# Substitutions in a minibinder against HypA

The target is the bacterial hydrogenase maturation factor HypA.

Target sequence: MHEASIVQSLIDLVRENVPEGSRVRKVHVRVGLLTGISPDSMQFYFEILREGTPCEEADLAVALEPLKAECESCGRQMMLDEPLWLCPHCGGSRLRFANGDELNLSSIEVEDGENLHA

Starting minibinder, 69 residues: NPPPRRLRIILLNMRDADGRPVQVALEVDLDRTPPEVVRRGAEELHEMAEAPGGATIAEAIAYARRVLQ

Computed backbone of the complex, before any changes:
């Protein structure tokens, strides 16, 4: 599963950015609309794959990056909340996208101060 | 006597004035900061760090000192 691999890599990356034994509370990721990544699928796999990791009790916050598009037929520039292949203004089929492939771990919230030693 | 509860907010997609990648780690004492202030401050910090042409690292740190400390 594409999203499962991505979520596992995300959890591994979080692990590299926190001390051993840390408790992660929140993970923020930004995802481009052309990646084909479903936020719901990411949430599903995160809740499964976080078990036994520092993210075990963490929330995942997925932000979809709006798509910057230009129609090559009419020249209009637009911001889209979903991928469109036809210009919503003129019906032209030549939309050019300036972004859409984002997959970024943007921030982590880590709780410490708990006694992690016996 | 339990240790103080602390939250570390790590901002990963920030750059300094020279364009070099930099992490900013901010610590909040959860026993001294109301939970709504923590939640709102963290959300604002995440937005500041990711806004194109928006807040610099210095502005994010200054905001955190006013609100979260």
């Amino acid at each position: 599963m594409h999203e499962a691999s991505i979520v596992q890599s995300l959890i591994d990356l979080v692990r590299e950015n926190v001390p051993e034994g840390s408790r992660v509370r929140k993970v923020h990721v930004r995802v481009g609309l052309l990646t084909g990544i479903s936020p719901d699928s990411m949430q599903f796999y995160f809740e499964i794959l976080r078990e036994g990791t520092p993210c075990e009790e963490a929330d995942l916050a997925v932000a979809l990056e709006p798509l910057k598009a230009e129609c090559e037929s009419c020249g209009r520039q637009m911001m889209l909340d979903e991928p469109l292949w036809l210009c919503p203004h003129c019906g032209g089929s030549r939309l050019r996208f300036a972004n859409g492939d984002e997959l970024n771990l943007s921030s982590i919230e880590v709780e410490d101060g708990e006694n992690l030693h016996a | 006597n339990p240790p103080p509860r602390r939250l570390r907010i790590i901002l990963l997609n920030m750059r300094d004035a020279d364009g070099r990648p930099v992490q900013v780690a901010l610590e909040v004492d959860l026993d001294r900061t109301p939970p709504e202030v923590v939640r709102r401050g963290a959300e604002e910090l995440h937005e500041m760090a990711e806004a194109p042409g928006g807040a610099t690292i210095a502005e994010a740190i200054a905001y955190a000192r006013r609100v979260l400390q």

All structures and binding effects described here come from computation rather than measurement.

## Trial 1: p.Arg6Glu, p.Ile10Asn and p.Asn13Ile

Swapping in p.Arg6Glu, p.Ile10Asn and p.Asn13Ile is predicted to leave a weaker binder than the starting design. These substitutions in the binder's first strand reverse a charge, make a hydrophobic position polar and make a polar one hydrophobic. Neither design settles reliably on the target, so contacts cannot explain the difference. The starting design remains the running best.

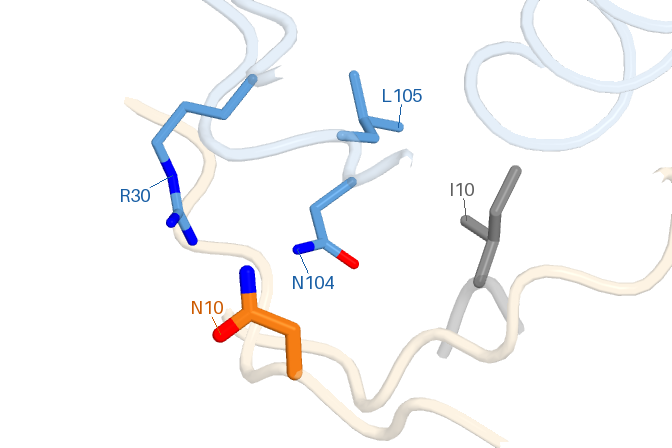
Position 10 in p.Ile10Asn, with the old binder laid onto the new pose, showing the old side chain in gray, the new in orange and target Arg30, Asn104 and Leu105 in blue. Dashes in these pictures mark polar contacts in a single prediction; the text follows the consensus of the predictions, so the two can differ.

## Trial 2: p.Ile10Thr, p.Leu12Lys and p.Glu50Gln

The set p.Ile10Thr, p.Leu12Lys and p.Glu50Gln is predicted to underperform the running best. Hydrophobic side chains in the first strand give way to a hydroxyl and a positive charge, while the first helix loses an acid. Placement on the target stays uncertain, and the effects cannot be separated. The set is dropped.

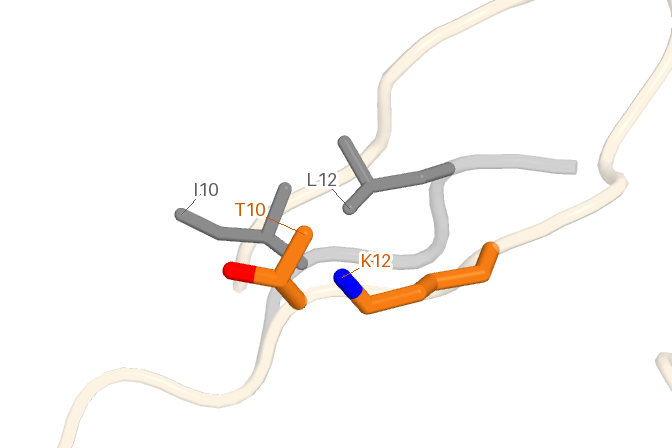
The p.Leu12Lys and p.Ile10Thr sites, with the old binder laid onto the new pose and no target residue near enough to draw.

## Trial 3: p.Leu12Val

With p.Leu12Val in place, predicted binding falls. Valine generally suits a strand, but it is shorter than leucine and fills less space. Without a dependable model of either complex, the cause remains open. The binder keeps Leu12.

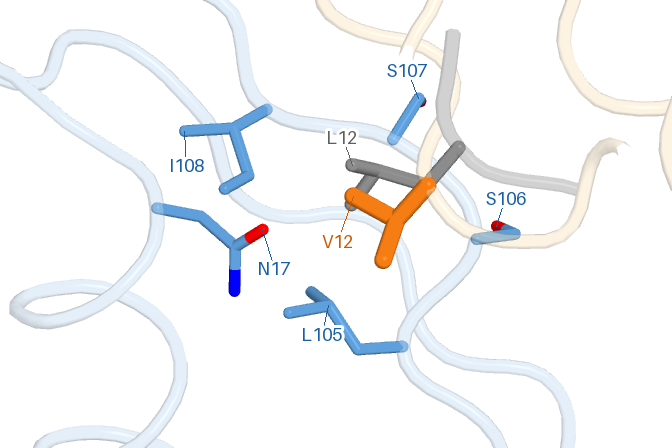
The p.Leu12Val site with target Asn17 and Leu105 through Ile108.

## Trial 4: p.Ile10Gln, p.Leu12Arg and p.Leu30Val

The variant carrying p.Ile10Gln, p.Leu12Arg and p.Leu30Val is expected to bind less tightly than the running best. The first strand again trades hydrophobic residues for polar ones, and a loop side chain shortens. No trustworthy binding arrangement emerges to explain the result, and none of these is kept.

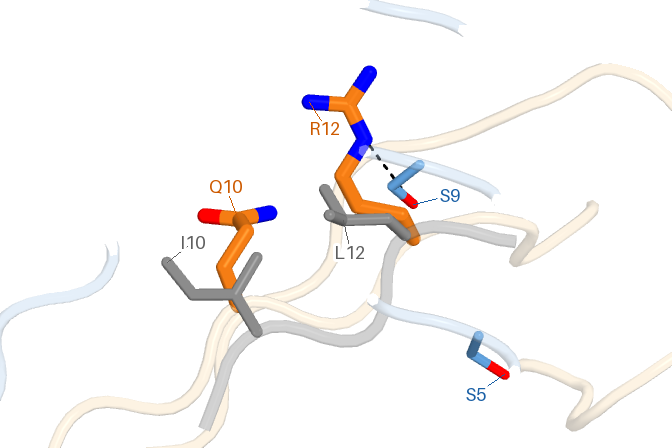
The p.Leu12Arg and p.Ile10Gln sites with target Ser5 and Ser9, the old binder laid onto the new pose.

## Trial 5: p.His46Tyr

If you make p.His46Tyr, computed binding goes down. Tyrosine puts a larger aromatic side chain on the binder's first helix, but the complex is too uncertain, before and after, to show what it meets. His46 stays.

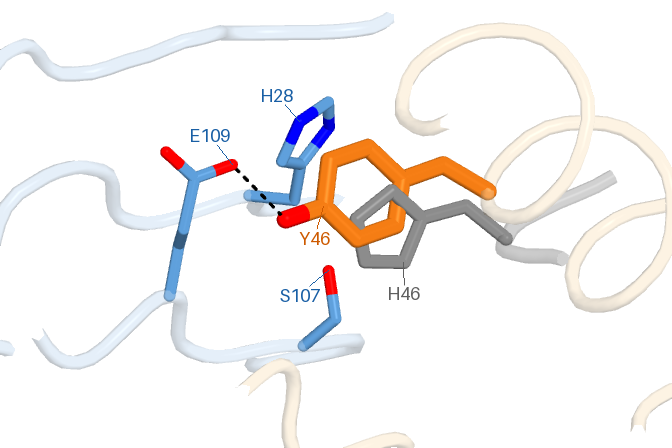
The p.His46Tyr site with target His28, Ser107 and Glu109.

## Trial 6: p.Ile10Phe, p.Leu30Lys and p.Thr33Val

Together, p.Ile10Phe, p.Leu30Lys and p.Thr33Val are predicted to enhance affinity greatly. The binder now takes up a well-defined position on the target. Its Phe10, in the first strand, rests against target Ser107, and its loop residue Lys30 forms a salt bridge with target Glu109. Val33, also in a loop, makes no lasting contact with HypA.

Ser107 and Glu109 lie on the same face of a target strand. A ring can cover the small serine, while lysine offers the glutamate a complementary charge that leucine cannot. Either may help, but this trial isolates neither. All three substitutions enter the new running best.

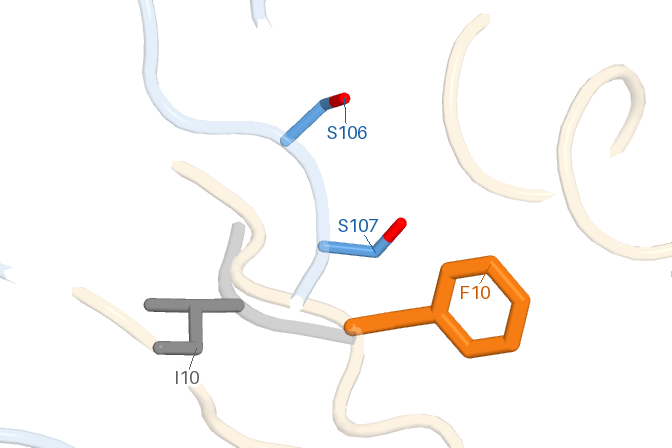
The p.Ile10Phe site with target Ser106 and Ser107, the old binder laid onto the new pose.

## Trial 7: p.Arg8Leu

Introducing p.Arg8Leu is expected to leave a weaker binder. In the binder's first strand, Arg8 lies against target His28, Ser107 and Glu109 and hydrogen-bonds to the serine. Leucine still meets Ser107 and Glu109, but it does not reach His28 and has no side-chain donor. Binder Ile9 gains contact with target Val110, apparently too little compensation in this setting. Arg8 is retained.

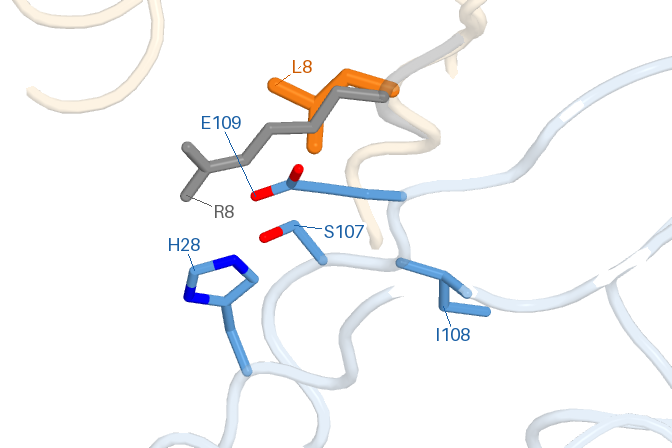
The p.Arg8Leu site with target His28, Ser107, Ile108 and Glu109.

## Trial 8: p.Phe10Asn

Against the running best, p.Phe10Asn is predicted to underperform by a wide margin. The ring that covered target Ser107 becomes a small polar amide, and the whole binder loses its well-defined placement. This suggests that position 10 needs hydrophobic bulk, whether for the interface or for the binder's own fold. The earlier sets with asparagine, threonine or glutamine here are consistent with that reading. Phe10 stays.

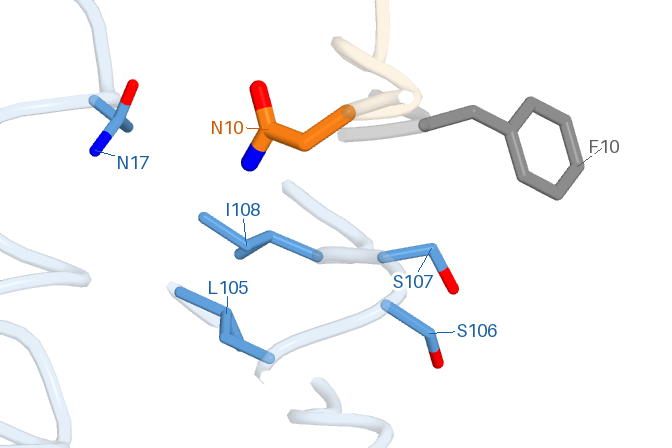
The p.Phe10Asn site with target Asn17 and Leu105 through Ile108, the variant laid onto the earlier design's pose.

## Trial 9: p.Glu36Asp

With p.Glu36Asp in place, modelled binding stays about level. This residue in the binder's first helix keeps its charge and has no persistent target partner in either form, which probably explains why shortening it matters little. The running best is unchanged.

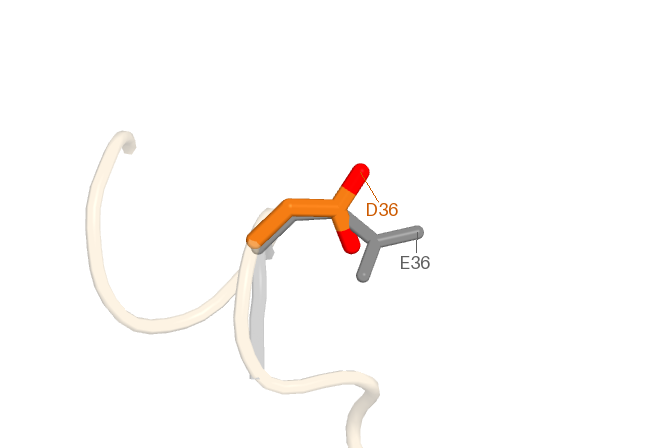
The p.Glu36Asp site, with no target residue within drawing range.

## Trial 10: p.His46Asn

The p.His46Asn variant is predicted to bind less tightly than the running best. Binder His46 leans on target Arg30 and hydrogen-bonds to target Glu65. The smaller asparagine only grazes Arg30 and loses that bond. Elsewhere, binder Ile9 meets target Val110 and binder Glu50 forms a salt bridge with target Arg30, without making up the deficit. Since tyrosine also fared worse, albeit in an uncertain complex, histidine's particular size and polarity may suit this site. It is kept.

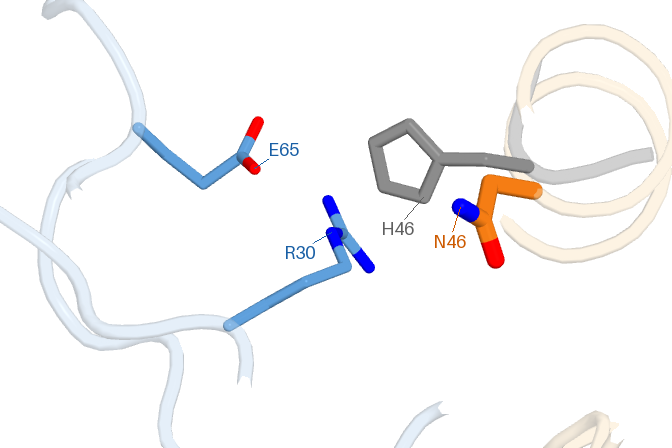
The p.His46Asn site with target Arg30 and Glu65.

## Trial 11: p.Ala64Ser

If you make p.Ala64Ser, predicted binding goes up. The substitution adds a hydroxyl in the binder's second helix, where neither alanine nor serine consistently touches the target. The contacts do not explain the gain. Ser64 joins the running best.

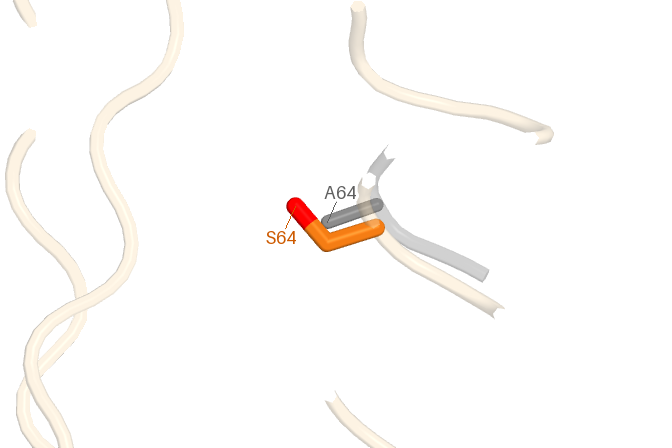
The p.Ala64Ser site, with no target residue close enough to show.

## Trial 12: p.Pro4Arg, p.Leu7Val and p.Arg8Val

The combination of p.Pro4Arg, p.Leu7Val and p.Arg8Val is computed to reduce affinity sharply. Binder Pro4, in the loop before the first strand, rests on target Glu111. Arginine makes a salt bridge with that glutamate but also presses against the like charge of target Arg23. Binder Val7 preserves leucine's backbone hydrogen bond and contact with target Val110. Binder Val8 touches only target Glu109, giving up His28 and Ser107, hydrogen bond included.

Charge repulsion and the reduced reach at position 8 are both plausible costs, though their shares are unknown. The set is discarded.

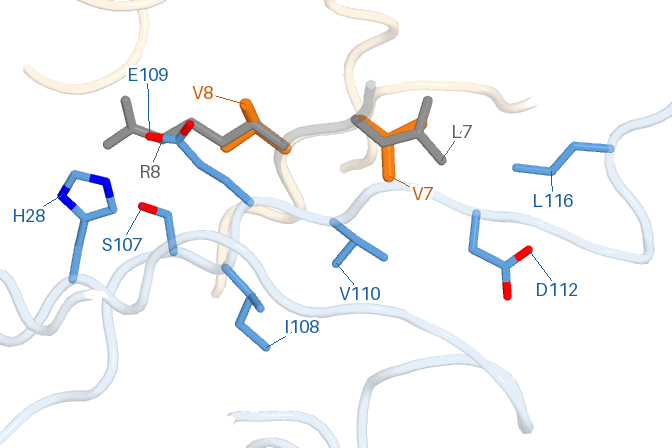
The p.Leu7Val and p.Arg8Val sites with target residues including His28, Ser107, Glu109 and Val110.

## Trial 13: p.Arg8Leu

Swapping p.Arg8Leu into the running best, which now carries Ser64, is predicted to leave a much weaker binder. Leucine again keeps contact with target Ser107 and Glu109 while losing His28 and the hydrogen bond to the serine. This time binder His46 also loses its bond to target Glu65. New contacts from binder Arg5 to target Asp112 and from binder Ile9 to target Val18 seem insufficient to offset these losses. Arg8 remains.

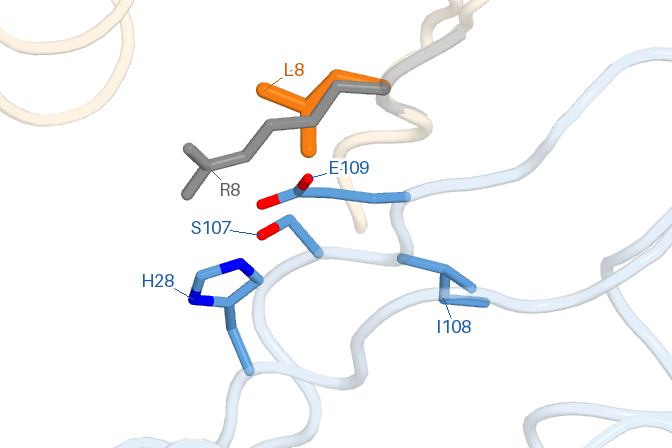
The p.Arg8Leu site with target His28 and Ser107 through Glu109.

## Trial 14: p.Ala42Thr

Compared with the running best, p.Ala42Thr is expected to underperform badly. Ala42, in the binder's first helix, just brushes target Arg30, whereas threonine has no regular partner. Binder Glu50 gains a salt bridge with that arginine. These small shifts hardly explain so large a loss. Threonine branches close to the backbone and favors helices less than alanine does, so the cost may lie within the binder. Ala42 is kept.

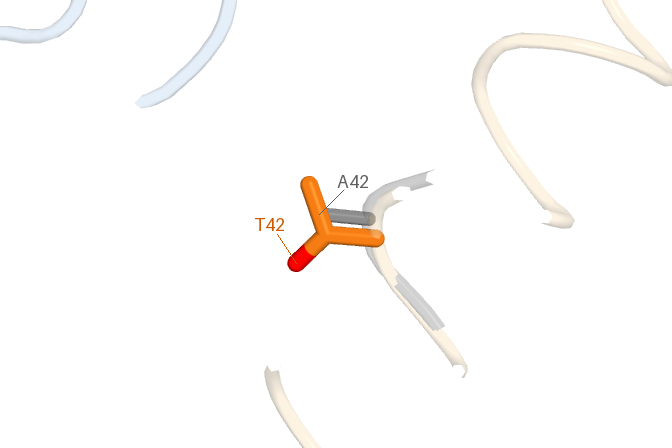
The p.Ala42Thr site, with no target residue near enough to appear.

## Trial 15: p.Pro4Asp, p.Leu7Asn and p.Leu11Met

With p.Pro4Asp, p.Leu7Asn and p.Leu11Met in place, predicted binding falls steeply. In the running best, binder Pro4 contacts target Glu111, and binder Leu7 lies against target Val110 and bonds to its backbone. Further along the first strand, Leu11 nestles among target Asn17, Leu105 and Ile108 and makes a backbone hydrogen bond with Ser106.

The variant can no longer be placed reliably. Aspartate might repel the target's glutamate, asparagine removes hydrophobic surface, and flexible methionine may fit less snugly than leucine. No single cause is isolated, and the set is dropped.

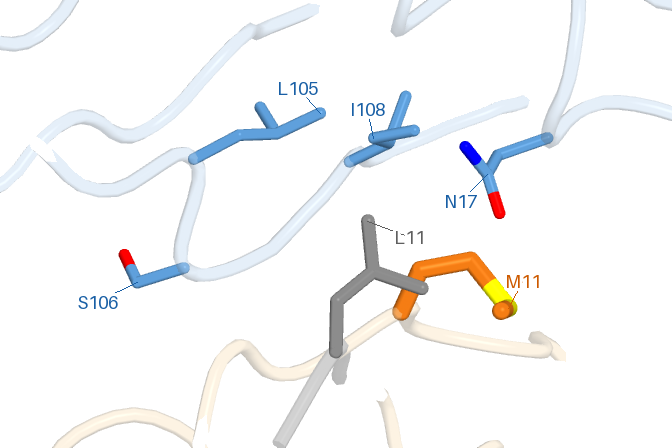
The p.Leu11Met site with target Asn17, Leu105, Ser106 and Ile108, the variant laid onto the earlier design's pose.

## Trial 16: p.Arg8Leu, p.Phe10Ile and p.Glu50Asp

The variant with p.Arg8Leu, p.Phe10Ile and p.Glu50Asp is predicted to bind more tightly than the running best. Binder Leu8 again contacts target Ser107 and Glu109 without arginine's hydrogen bond or reach to His28. Binder Ile10 only skims target Ser106 and Ser107 but remains hydrophobic. In the first helix, Glu50 had merely brushed target Asn104, whereas the shorter Asp50 forms a salt bridge with target Arg30.

Other contacts shift as well. Binder His46 leaves target Arg30 and Glu65 to lie against Ser106 and hydrogen-bond to its backbone. Binder Ile9 gains target Val18, and binder Leu7 loses its packing against target Val110.

Because p.Arg8Leu alone was unfavorable in both earlier settings, its companions probably offset its cost or change its surroundings. Neither can be credited individually. All three substitutions are carried forward.

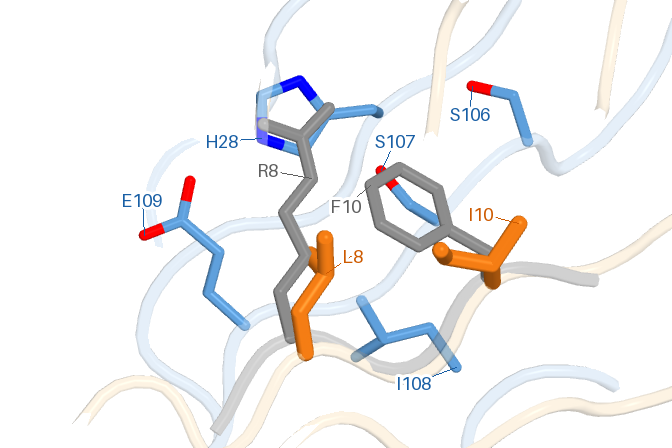
The p.Arg8Leu and p.Phe10Ile sites with target His28 and Ser106 through Glu109.

## The final design

The trial 16 variant is the best overall: NPPPRRLLIILLNMRDADGRPVQVALEVDKDRVPPEVVRRGAEELHEMADAPGGATIAEAIAYSRRVLQ

It is predicted to bind far better than the starting design, with a confidently modelled interface. It carries p.Arg8Leu, p.Leu30Lys, p.Thr33Val, p.Glu50Asp and p.Ala64Ser, while position 10 has returned to isoleucine.

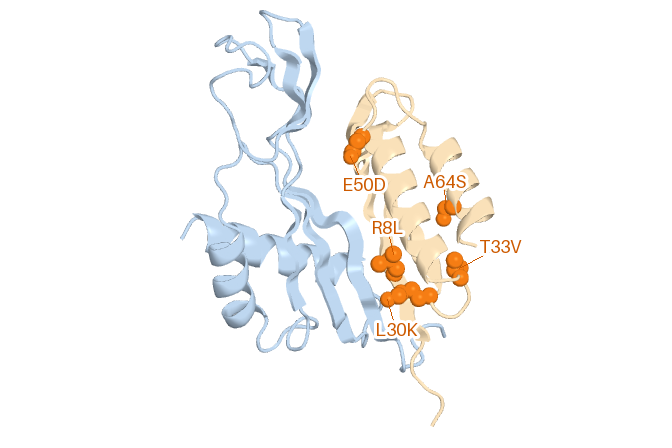
The final complex, with the target pale blue, the binder pale orange and side chains that differ from the start as orange spheres.

## What HypA wants from a binder

The predictions favor a binder strand paired with the target strand from Asn104 to Asp112. Binder Arg5, Leu7, Ile9 and Leu11 make backbone hydrogen bonds to target Asp112, Val110, Ile108 and Ser106, respectively. Hydrophobic side chains reinforce the pairing, with Ile9 against target Val18 and Leu11 among target Asn17, Leu105 and Ile108. Binder Pro4 rests on target Glu111, and binder Asn13 hydrogen-bonds to target Asn104.

Around this strand, the favored design matches charges: binder Arg5 with target Asp112, binder Lys30 with target Glu109, and binder Asp50 with target Arg30. These pairs are seen in the model, but their individual worth is untested. The predictions also favor a hydrophobic residue at binder position 10, histidine at 46, alanine at 42 and, for unclear reasons, serine at 64.

They argue against a polar residue at position 10, threonine at 42 and, more tentatively, a charge at position 4, near both Arg23 and Glu111 of the target. At position 8, arginine is preferred to leucine as a lone choice, and leucine appears in a better design only alongside Ile10 and Asp50.